# Designing a minibinder against a leucine-rich repeat protein from Staphylinoidea

The target is a leucine-rich repeat-containing protein 51-like protein from Staphylinoidea, possibly one domain of it. Every structure here is a model, and every gain, loss or tie is a computed estimate, not a measurement.

Target sequence: MKCQLEKPADFSFMNFKKLKGTKPDTVHTTRIGTPATGESHKFLTRAVWLNNNRLTDIKYVDIFIESILEFPTALAWLDLSFNNIEEIDLSLLKFTNLRILYLHGNNISDVKELLKLKALKLLKTLTVHGNPVYSKKNYRQYLITMMPQIVNLDFTRITDIERNSATALQRVIE

The binder is a 66-residue helical minibinder.

Starting design: MKSFKELIKEFLESNGYESVEELYEKLKDVKDLEELYEKLSKIYPEEKAEIVLQDFGAYLWMKQNQ

Structure prediction before any mutation:
């Protein structure tokens, strides 16, 4: 991979309502400094922060990421926490190297939206607490069973003991 | 490679936290990010705790492969 380890591209707290038509070069928070840019004048980072905006969906997230990162397919950490997101758009699944995805503090109520994330085979860390779906009975056990690739859910490490117990419980309630 | 508590201390010193010594004493025994978040949530309101955790996560991200 040609991109160097670089600080996240911080677009948090920007009042974005949608990603379609958003001009990343003109809106940037420098809380942690500005990442280096490459030959196309796009950021060399693999991490993008979009937390604490007003997004209701992430339609066109692929186009947004492609517009700001020199190597978009290298995206490994995406923070979408504290928005108003209800659905996981399939365009997110283009980022097959994604390892860390934060979705906590959103408005996802349907567990079927989260199951779309099974396609992200390298995903290791996921947060979904503070969404309506979090209140569903056996939510954690269900996701642990359905997504064997994740090792950390809602900032809590998934142990082998917990995973085995979740599988046994899922068989009982079916 | 630096220990998790060394990384915490460096983070607190380099990011302008006041009372670094007091914060470090509360945080030095955590083993991972989940324990760190738990301790931060007892120190700060939820929104601040998440911001601090995110900033430390960025620090670790930057130190990867060092």
């Amino acid at each position: 991979m040609k991109c160097q380890l670089e600080k996240p591209a911080d677009f948090s707290f920007m009042n974005f309502k949608k990603l379609k038509g958003t001009k990343p070069d003109t809106v940037h928070t420098t809380r942690i400094g500005t990442p280096a840019t490459g030959e196309s004048h796009k950021f060399l980072t693999r991490a993008v922060w979009l937390n604490n905006n007003r997004l209701t969906d992430i339609k066109y997230v692929d186009i947004f990421i492609e517009s700001i990162l020199e190597f978009p397919t290298a995206l490994a950490w995406l923070d979408l926490s504290f928005n108003n997101i209800e659905e996981i758009d399939l365009s997110l699944l283009k980022f097959t190297n994604l390892r860390i995805l934060y979705l906590h503090g959103n408005n996802i109520s349907d567990v079927k939206e989260l199951l779309k994330l099974k396609a992200l085979k390298l995903l290791k860390t996921l947060t979904v607490h503070g969404n309506p779906v979090y209140s569903k009975k056996n939510y954690r056990q269900y996701l642990i069973t359905m997504m064997p690739q994740i090792v950390n859910l809602d900032f809590t490490r998934i142990t082998d003991i917990e995973r085995n117990s979740a599988t046994a419980l899922q068989r009982v309630i079916e | 490679m630096k220990s998790f508590k060394e990384l915490i201390k460096e983070f607190l010193e380099s990011n302008g936290y006041e009372s670094v010594e007091e914060l470090y004493e509360k945080l030095k025994d955590v083993k991972d990010l989940e324990e760190l978040y738990e301790k931060l949530s007892k120190i700060y309101p939820e929104e601040k705790a998440e911001i601090v955790l995110q900033d430390f996560g960025a620090y670790l991200w930057m130190k990867q492969n060092q």

In the starting model, helix 4 does most of the work. Near its end, the binder's Trp61 nestles among the target's Leu5, Pro8, Arg46, Ala47, Ala76 and Trp77 and hydrogen-bonds to the backbone of Glu6. Mid-helix, Gln54 hydrogen-bonds to Arg31, Asn51 and Asp79 on the target, Asp55 forms a salt bridge with Arg31, and Ala58 sits against Pro8 and Trp49. Earlier in the helix, Glu50 meets Phe82 and Ile51 meets Phe13. Leu53 and helix 3's Glu34 both touch Phe155, in a target loop.

Each trial alters the incumbent, the best design so far, and a new design takes its place only if it is predicted to be better.

Trial 1. Y37R on helix 3 and D55Y on helix 4 are made together, and the pair is computed to be strongly unfavorable. Tyr37 had no lasting target contact, while Asp55 held the salt bridge with Arg31. The new model is too uncertain to show what either replacement does. Tyrosine has no negative charge to offer Arg31, which may contribute, but the two substitutions are not separated here.

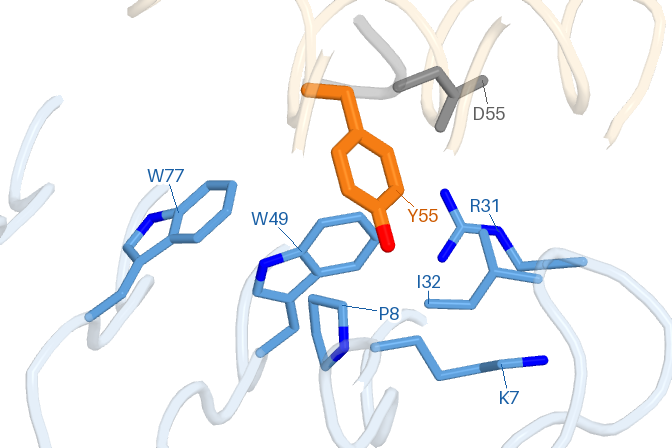
D55Y, with the old side chain in gray, the new one in orange and target residues including Arg31, Trp49 and Trp77 in blue. In every panel, a dashed line is a polar contact in that particular model; the description keeps to bonds found in a majority of the models.

Trial 2. A58R, a single substitution on helix 4, is expected to be a far weaker binder. Ala58 lies against the target's Pro8 and Trp49, and with arginine there the model no longer settles on a dependable arrangement. A likely reason is size: a long, charged side chain replaces a very small one at a close contact.

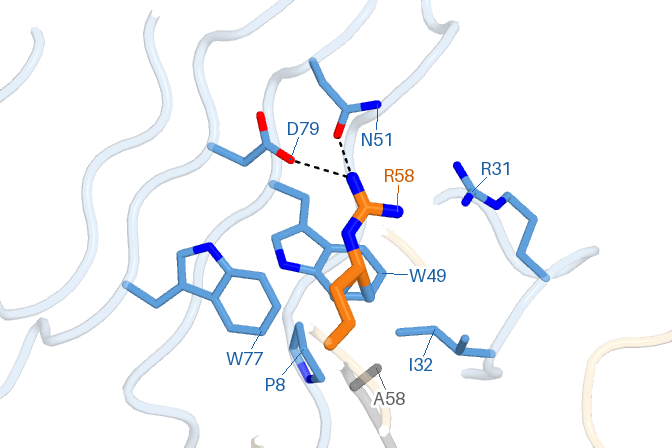
A58R, shown with target residues including Pro8, Arg31, Trp49 and Trp77.

Trial 3. Y37R returns, this time with Q64E near the end of helix 4, and computed binding goes up. This design becomes the incumbent. Arg37 now rests on the target's Phe155, where Tyr37 made no steady contact; a positive charge beside an aromatic ring is often favorable. Glu64 gives up a marginal touch on Leu5, and Met62 loses Glu6. The gain belongs to the pair, since neither substitution is tested alone.

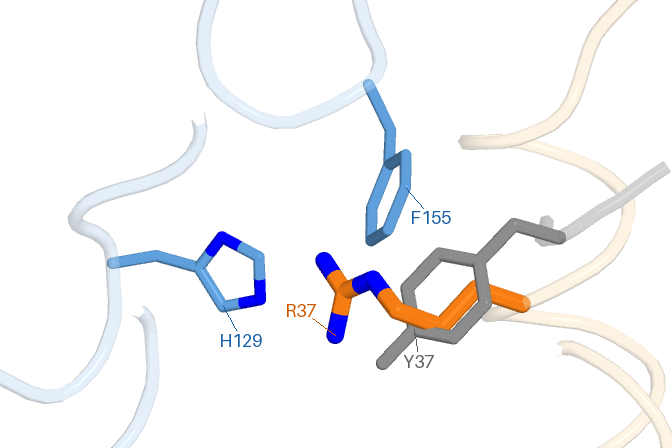
Y37R, shown with the target's His129 and Phe155.

Trial 4. With D55E and G57F, both on helix 4, the modelled interface deteriorates badly. Glu55 still touches Arg31 but loses the salt bridge. Phe57 gains contacts with Trp77, Tyr102 and Phe155, where Gly57 had only grazed Trp77. Meanwhile Glu34 loses Phe155, Ile51 loses Arg31 and Trp61 loses Leu5. Perhaps the bulky phenylalanine disturbs its surroundings, though D55E could share the blame.

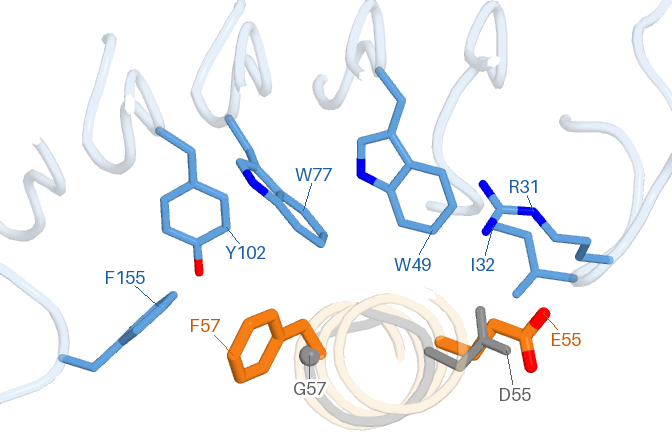
D55E and G57F, shown with target residues including Arg31, Trp77, Tyr102 and Phe155.

Trial 5. Q54H and G57E are tried together, and predicted binding is much weaker. Gln54 had linked Arg31, Asn51 and Asp79 while resting on Trp49; Gly57 only skimmed Trp77. Neither new side chain can be placed reliably. Histidine differs from glutamine in shape and may not serve the same three partners, but the pair hides which change matters more.

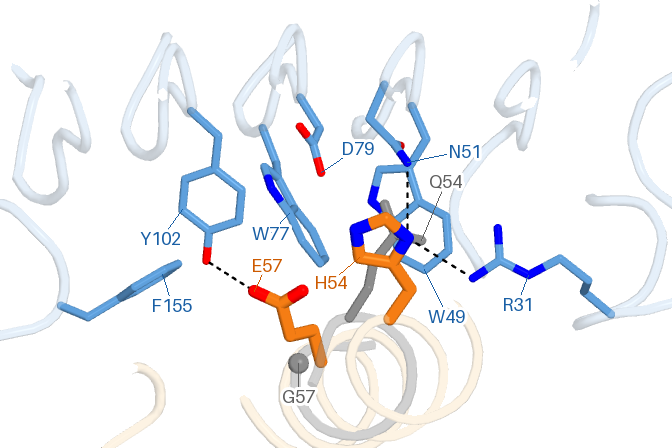
Q54H and G57E, shown with target residues including Arg31, Asn51, Trp77 and Asp79.

Trial 6. G57A, made alone, is computed to be favorable, and it is carried forward. Alanine makes a proper contact with the target's Trp77 where glycine made only a faint one, and Met62 regains Glu6. The added methyl group probably supplies a little nonpolar surface without much bulk.

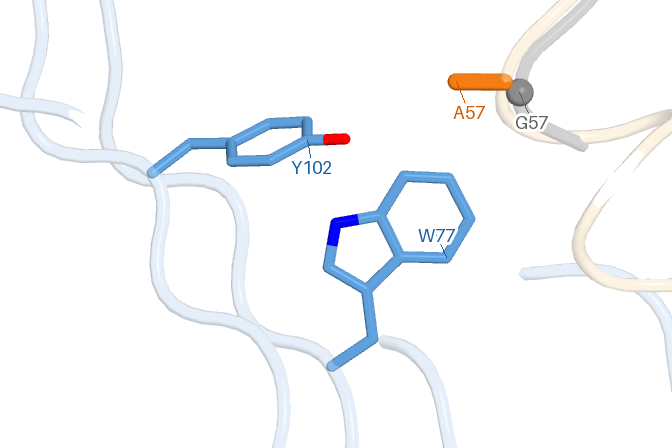
G57A, shown with the target's Trp77 and Tyr102.

Trial 7. E47M and D55S, at two points along helix 4, give an expected binder much weaker than the incumbent. Residue 47 moves from Phe13 to Phe82, and Ser55 keeps only a hydrogen bond to Arg31 in place of the salt bridge. Asn65 picks up Leu5, which does not rescue the design. Losing the negative charge opposite Arg31 is a plausible cost, although E47M may contribute as well.

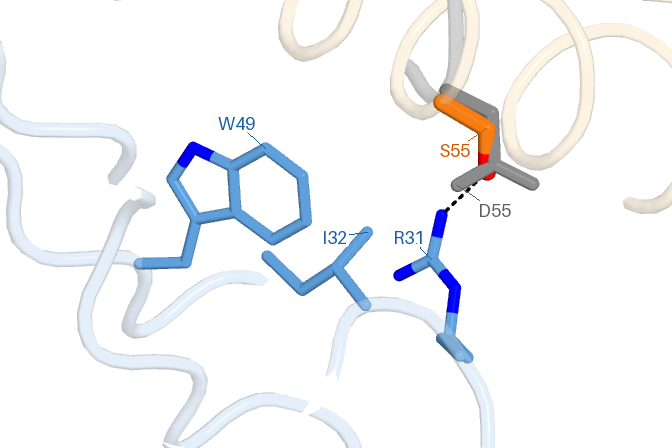
D55S, shown with the target's Arg31, Ile32 and Trp49.

Trial 8. For D55G together with W61Y, computed binding goes down sharply. The first removes the side chain that pairs with Arg31. The second replaces a tryptophan that hydrogen-bonds to the backbone of Glu6 and lies among Arg46, Ala47, Ala76, Trp77 and Ile100. No trustworthy placement emerges for either new residue. Tyrosine is smaller than tryptophan and may fill this site less well, but the two effects cannot be told apart.

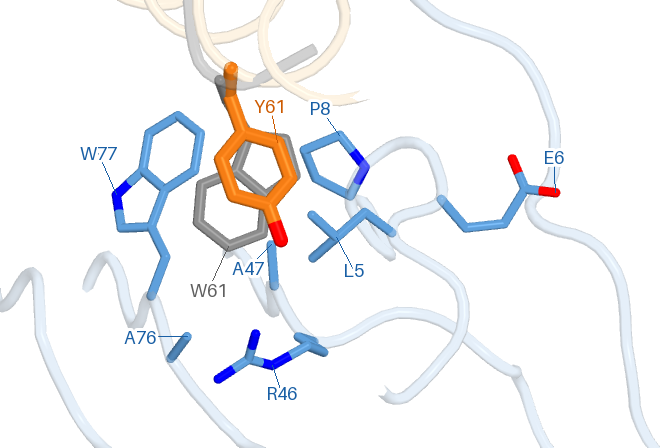
W61Y, shown with target residues including Glu6, Arg46, Ala47 and Trp77.

Trial 9. L53V, a lone substitution on helix 4, is computed to be highly unfavorable. Both leucine and valine touch the target's Phe155, so the contacts do not account for so large a drop. Valine's smaller side chain may cover the ring less fully.

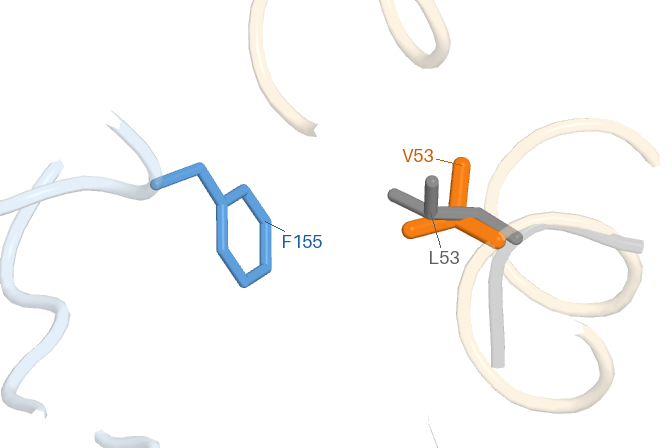
L53V, shown with the target's Phe155.

Trial 10. E50L and A58Q are combined, and the modelled interface becomes far worse. Glu50 had rested on Phe82, and Ala58 on Trp49 and Trp77. Neither contact can be traced with confidence afterward. Glutamine is much larger than alanine, so crowding at 58 is a reasonable suspicion, but E50L is not ruled out.

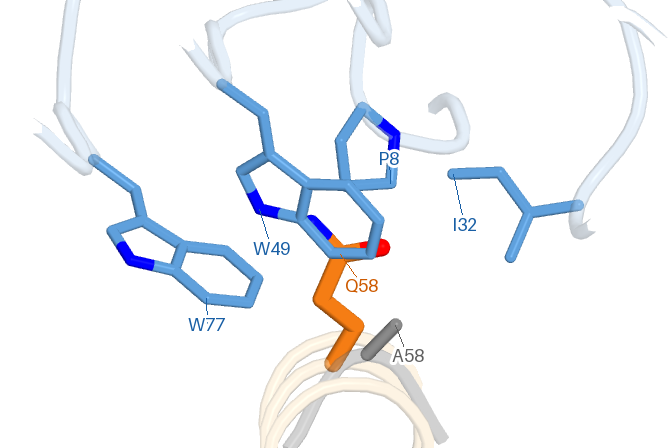
A58Q, with the variant laid onto the earlier design's pose, beside the target's Pro8, Ile32, Trp49 and Trp77.

Trial 11. L53Q, again a single change at position 53, is expected to be a much weaker binder. Gln53 still meets Phe155, so once more the contacts alone do not explain the loss. A polar amide is probably a poorer partner than leucine for an aromatic ring.

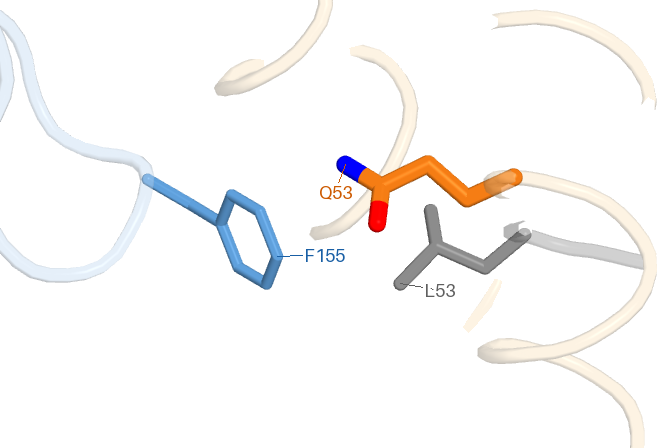
L53Q, shown with the target's Phe155.

Trial 12. Helix 3 takes two substitutions, E34I and R37E, and predicted binding is far weaker. Both residues remain against Phe155, Glu37 adds a hydrogen bond to His129, and Glu50 gains one to Asn52. More contacts, then, do not mean a better prediction. R37E does give up the positive charge beside Phe155, which may matter, but E34I is changed at the same time.

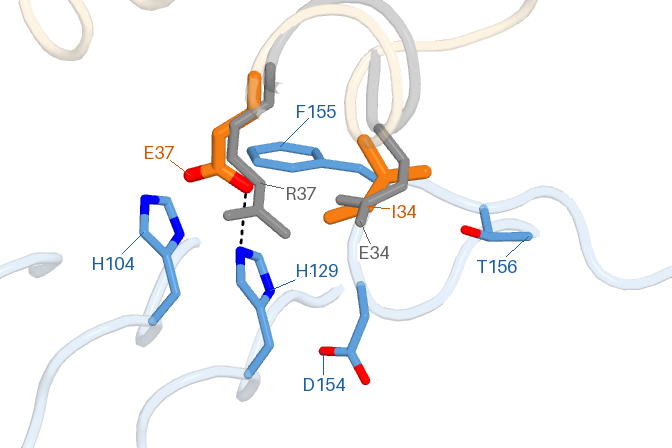
E34I and R37E, shown with target residues including His129, Asp154 and Phe155.

Trial 13. R37L on helix 3 and I51W on helix 4 are together computed to be strongly unfavorable. Arg37 had contacted Phe155, and Ile51 had sat between Phe13 and Arg31. The model leaves both replacements without a settled position. Tryptophan may simply be too large for the space isoleucine occupies, though R37L is an equally open suspect.

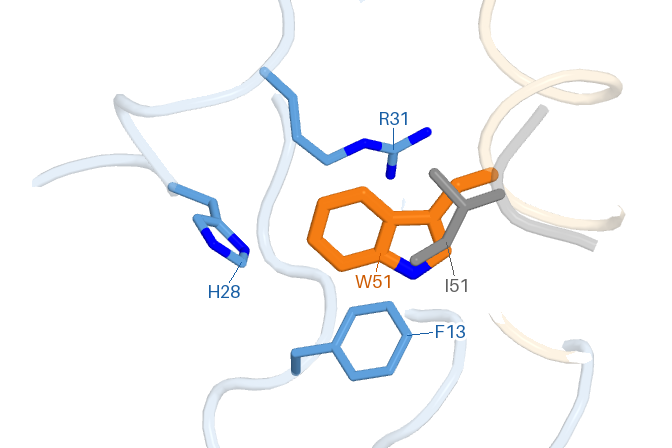
I51W, shown with the target's Phe13, His28 and Arg31.

Trial 14. E34A and S41K, both on helix 3, make a predicted stronger binder, which becomes the incumbent. Ala34 stays against Phe155 and gains a hydrogen bond between its backbone and that of Phe155. Residue 41 has no steady target contact before or after. Swapping a charged side chain for a small neutral one may allow a closer approach at 34, but S41K is not tested separately.

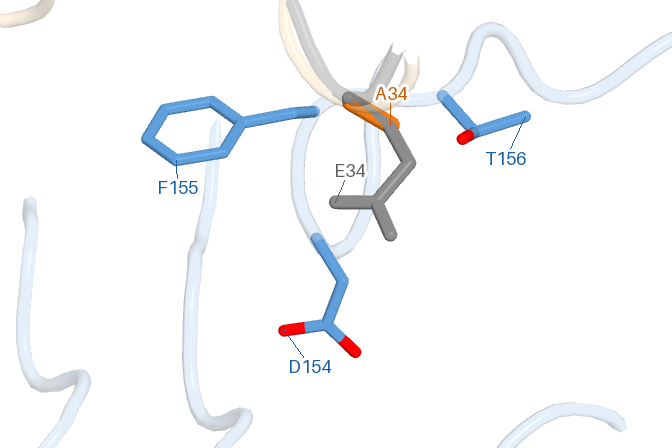
E34A, shown with the target's Asp154, Phe155 and Thr156.

Trial 15. With L33I on helix 3 and A58V on helix 4, computed binding falls steeply. Ile33 keeps Leu33's contact with Phe155. Val58 trades Trp77 for Pro8 while holding Trp49, and Met62 gains Leu5. Farther up helix 4, Glu47 and Ile51 lose Phe13, and Glu50 loses Phe82. Valine's extra bulk may push the helix out of place, but L33I could also be involved.

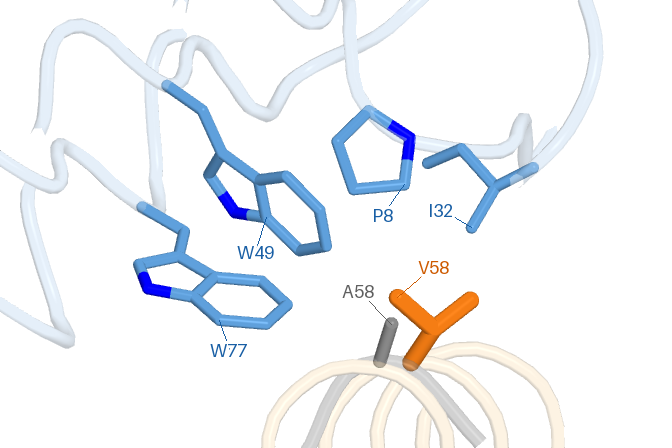
A58V, shown with the target's Pro8, Ile32, Trp49 and Trp77.

Trial 16. I51M and Q54K are made together on helix 4, and the result is expected to bind much more weakly. Met51 keeps Arg31 but loses Phe13. Lys54 forms a salt bridge with Asp79 and keeps Asn51 and Trp49, yet its hydrogen bond to Arg31 is gone. Placing lysine near arginine brings two positive charges together, a likely penalty. Contacts from Glu47, Ala58 and Trp61 also thin out, and the pair cannot be untangled.

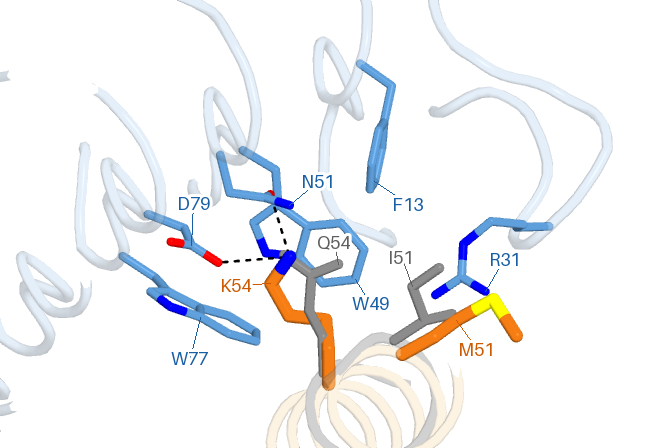
Q54K and I51M, shown with target residues including Phe13, Arg31, Asn51 and Asp79.

Trial 17. Q66W, at the binder's last residue, leaves the prediction about level, so the incumbent stays. Trp66 exchanges Cys3 for Ile100. Trp61 and Asn65 lose their contacts with Glu6, and Asn65 also loses its hydrogen bond to Arg46. The new nonpolar contact may roughly offset those losses.

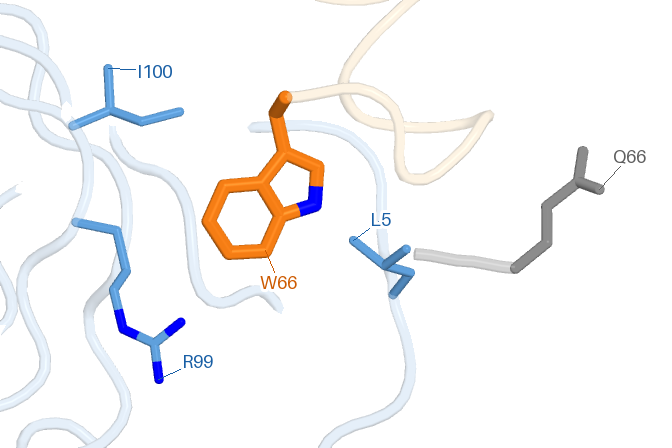
Q66W, with the old binder laid onto the new pose, beside the target's Leu5, Arg99 and Ile100.

The overall best is therefore the design from trial 14, carrying E34A, Y37R, S41K, G57A and Q64E. It is predicted to be a far stronger binder than the starting design, and the model places its interface with confidence.

Final design: MKSFKELIKEFLESNGYESVEELYEKLKDVKDLAELREKLKKIYPEEKAEIVLQDFAAYLWMKENQ

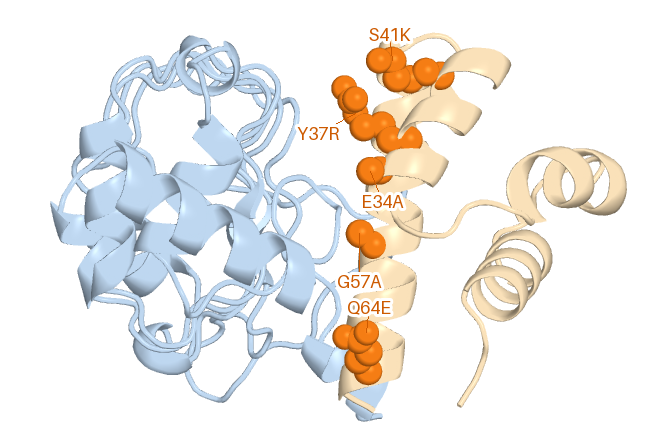
The whole final complex, with the target in pale blue, the binder in pale orange and the side chains that differ from the start as orange spheres.

What does this target want from a binder? The predictions favor a helix 4 that keeps small residues beside the target's Trp49 and Trp77. Alanine does best at 57 and 58: arginine fails alone at 58, and every larger residue tried at either position belongs to a losing design. They also favor leucine at 53 against Phe155, since valine and glutamine each fail there on their own.

Other preferences are less certain because the substitutions came in pairs. Aspartate at 55 suits Arg31, glutamine at 54 suits the mixed group of Arg31, Asn51 and Asp79, isoleucine at 51 suits Phe13 and Arg31, and tryptophan at 61 suits the site around Glu6 and Trp77. No replacement tried at these four positions appears in a winning design. On helix 3, alanine at 34 and arginine at 37 look best beside Phe155, again with that caution. Position 66 seems tolerant, at least of tryptophan.

What the predictions advise against is bulk at 57 and 58, loss of the negative charge at 55, and judging a design by added contacts alone.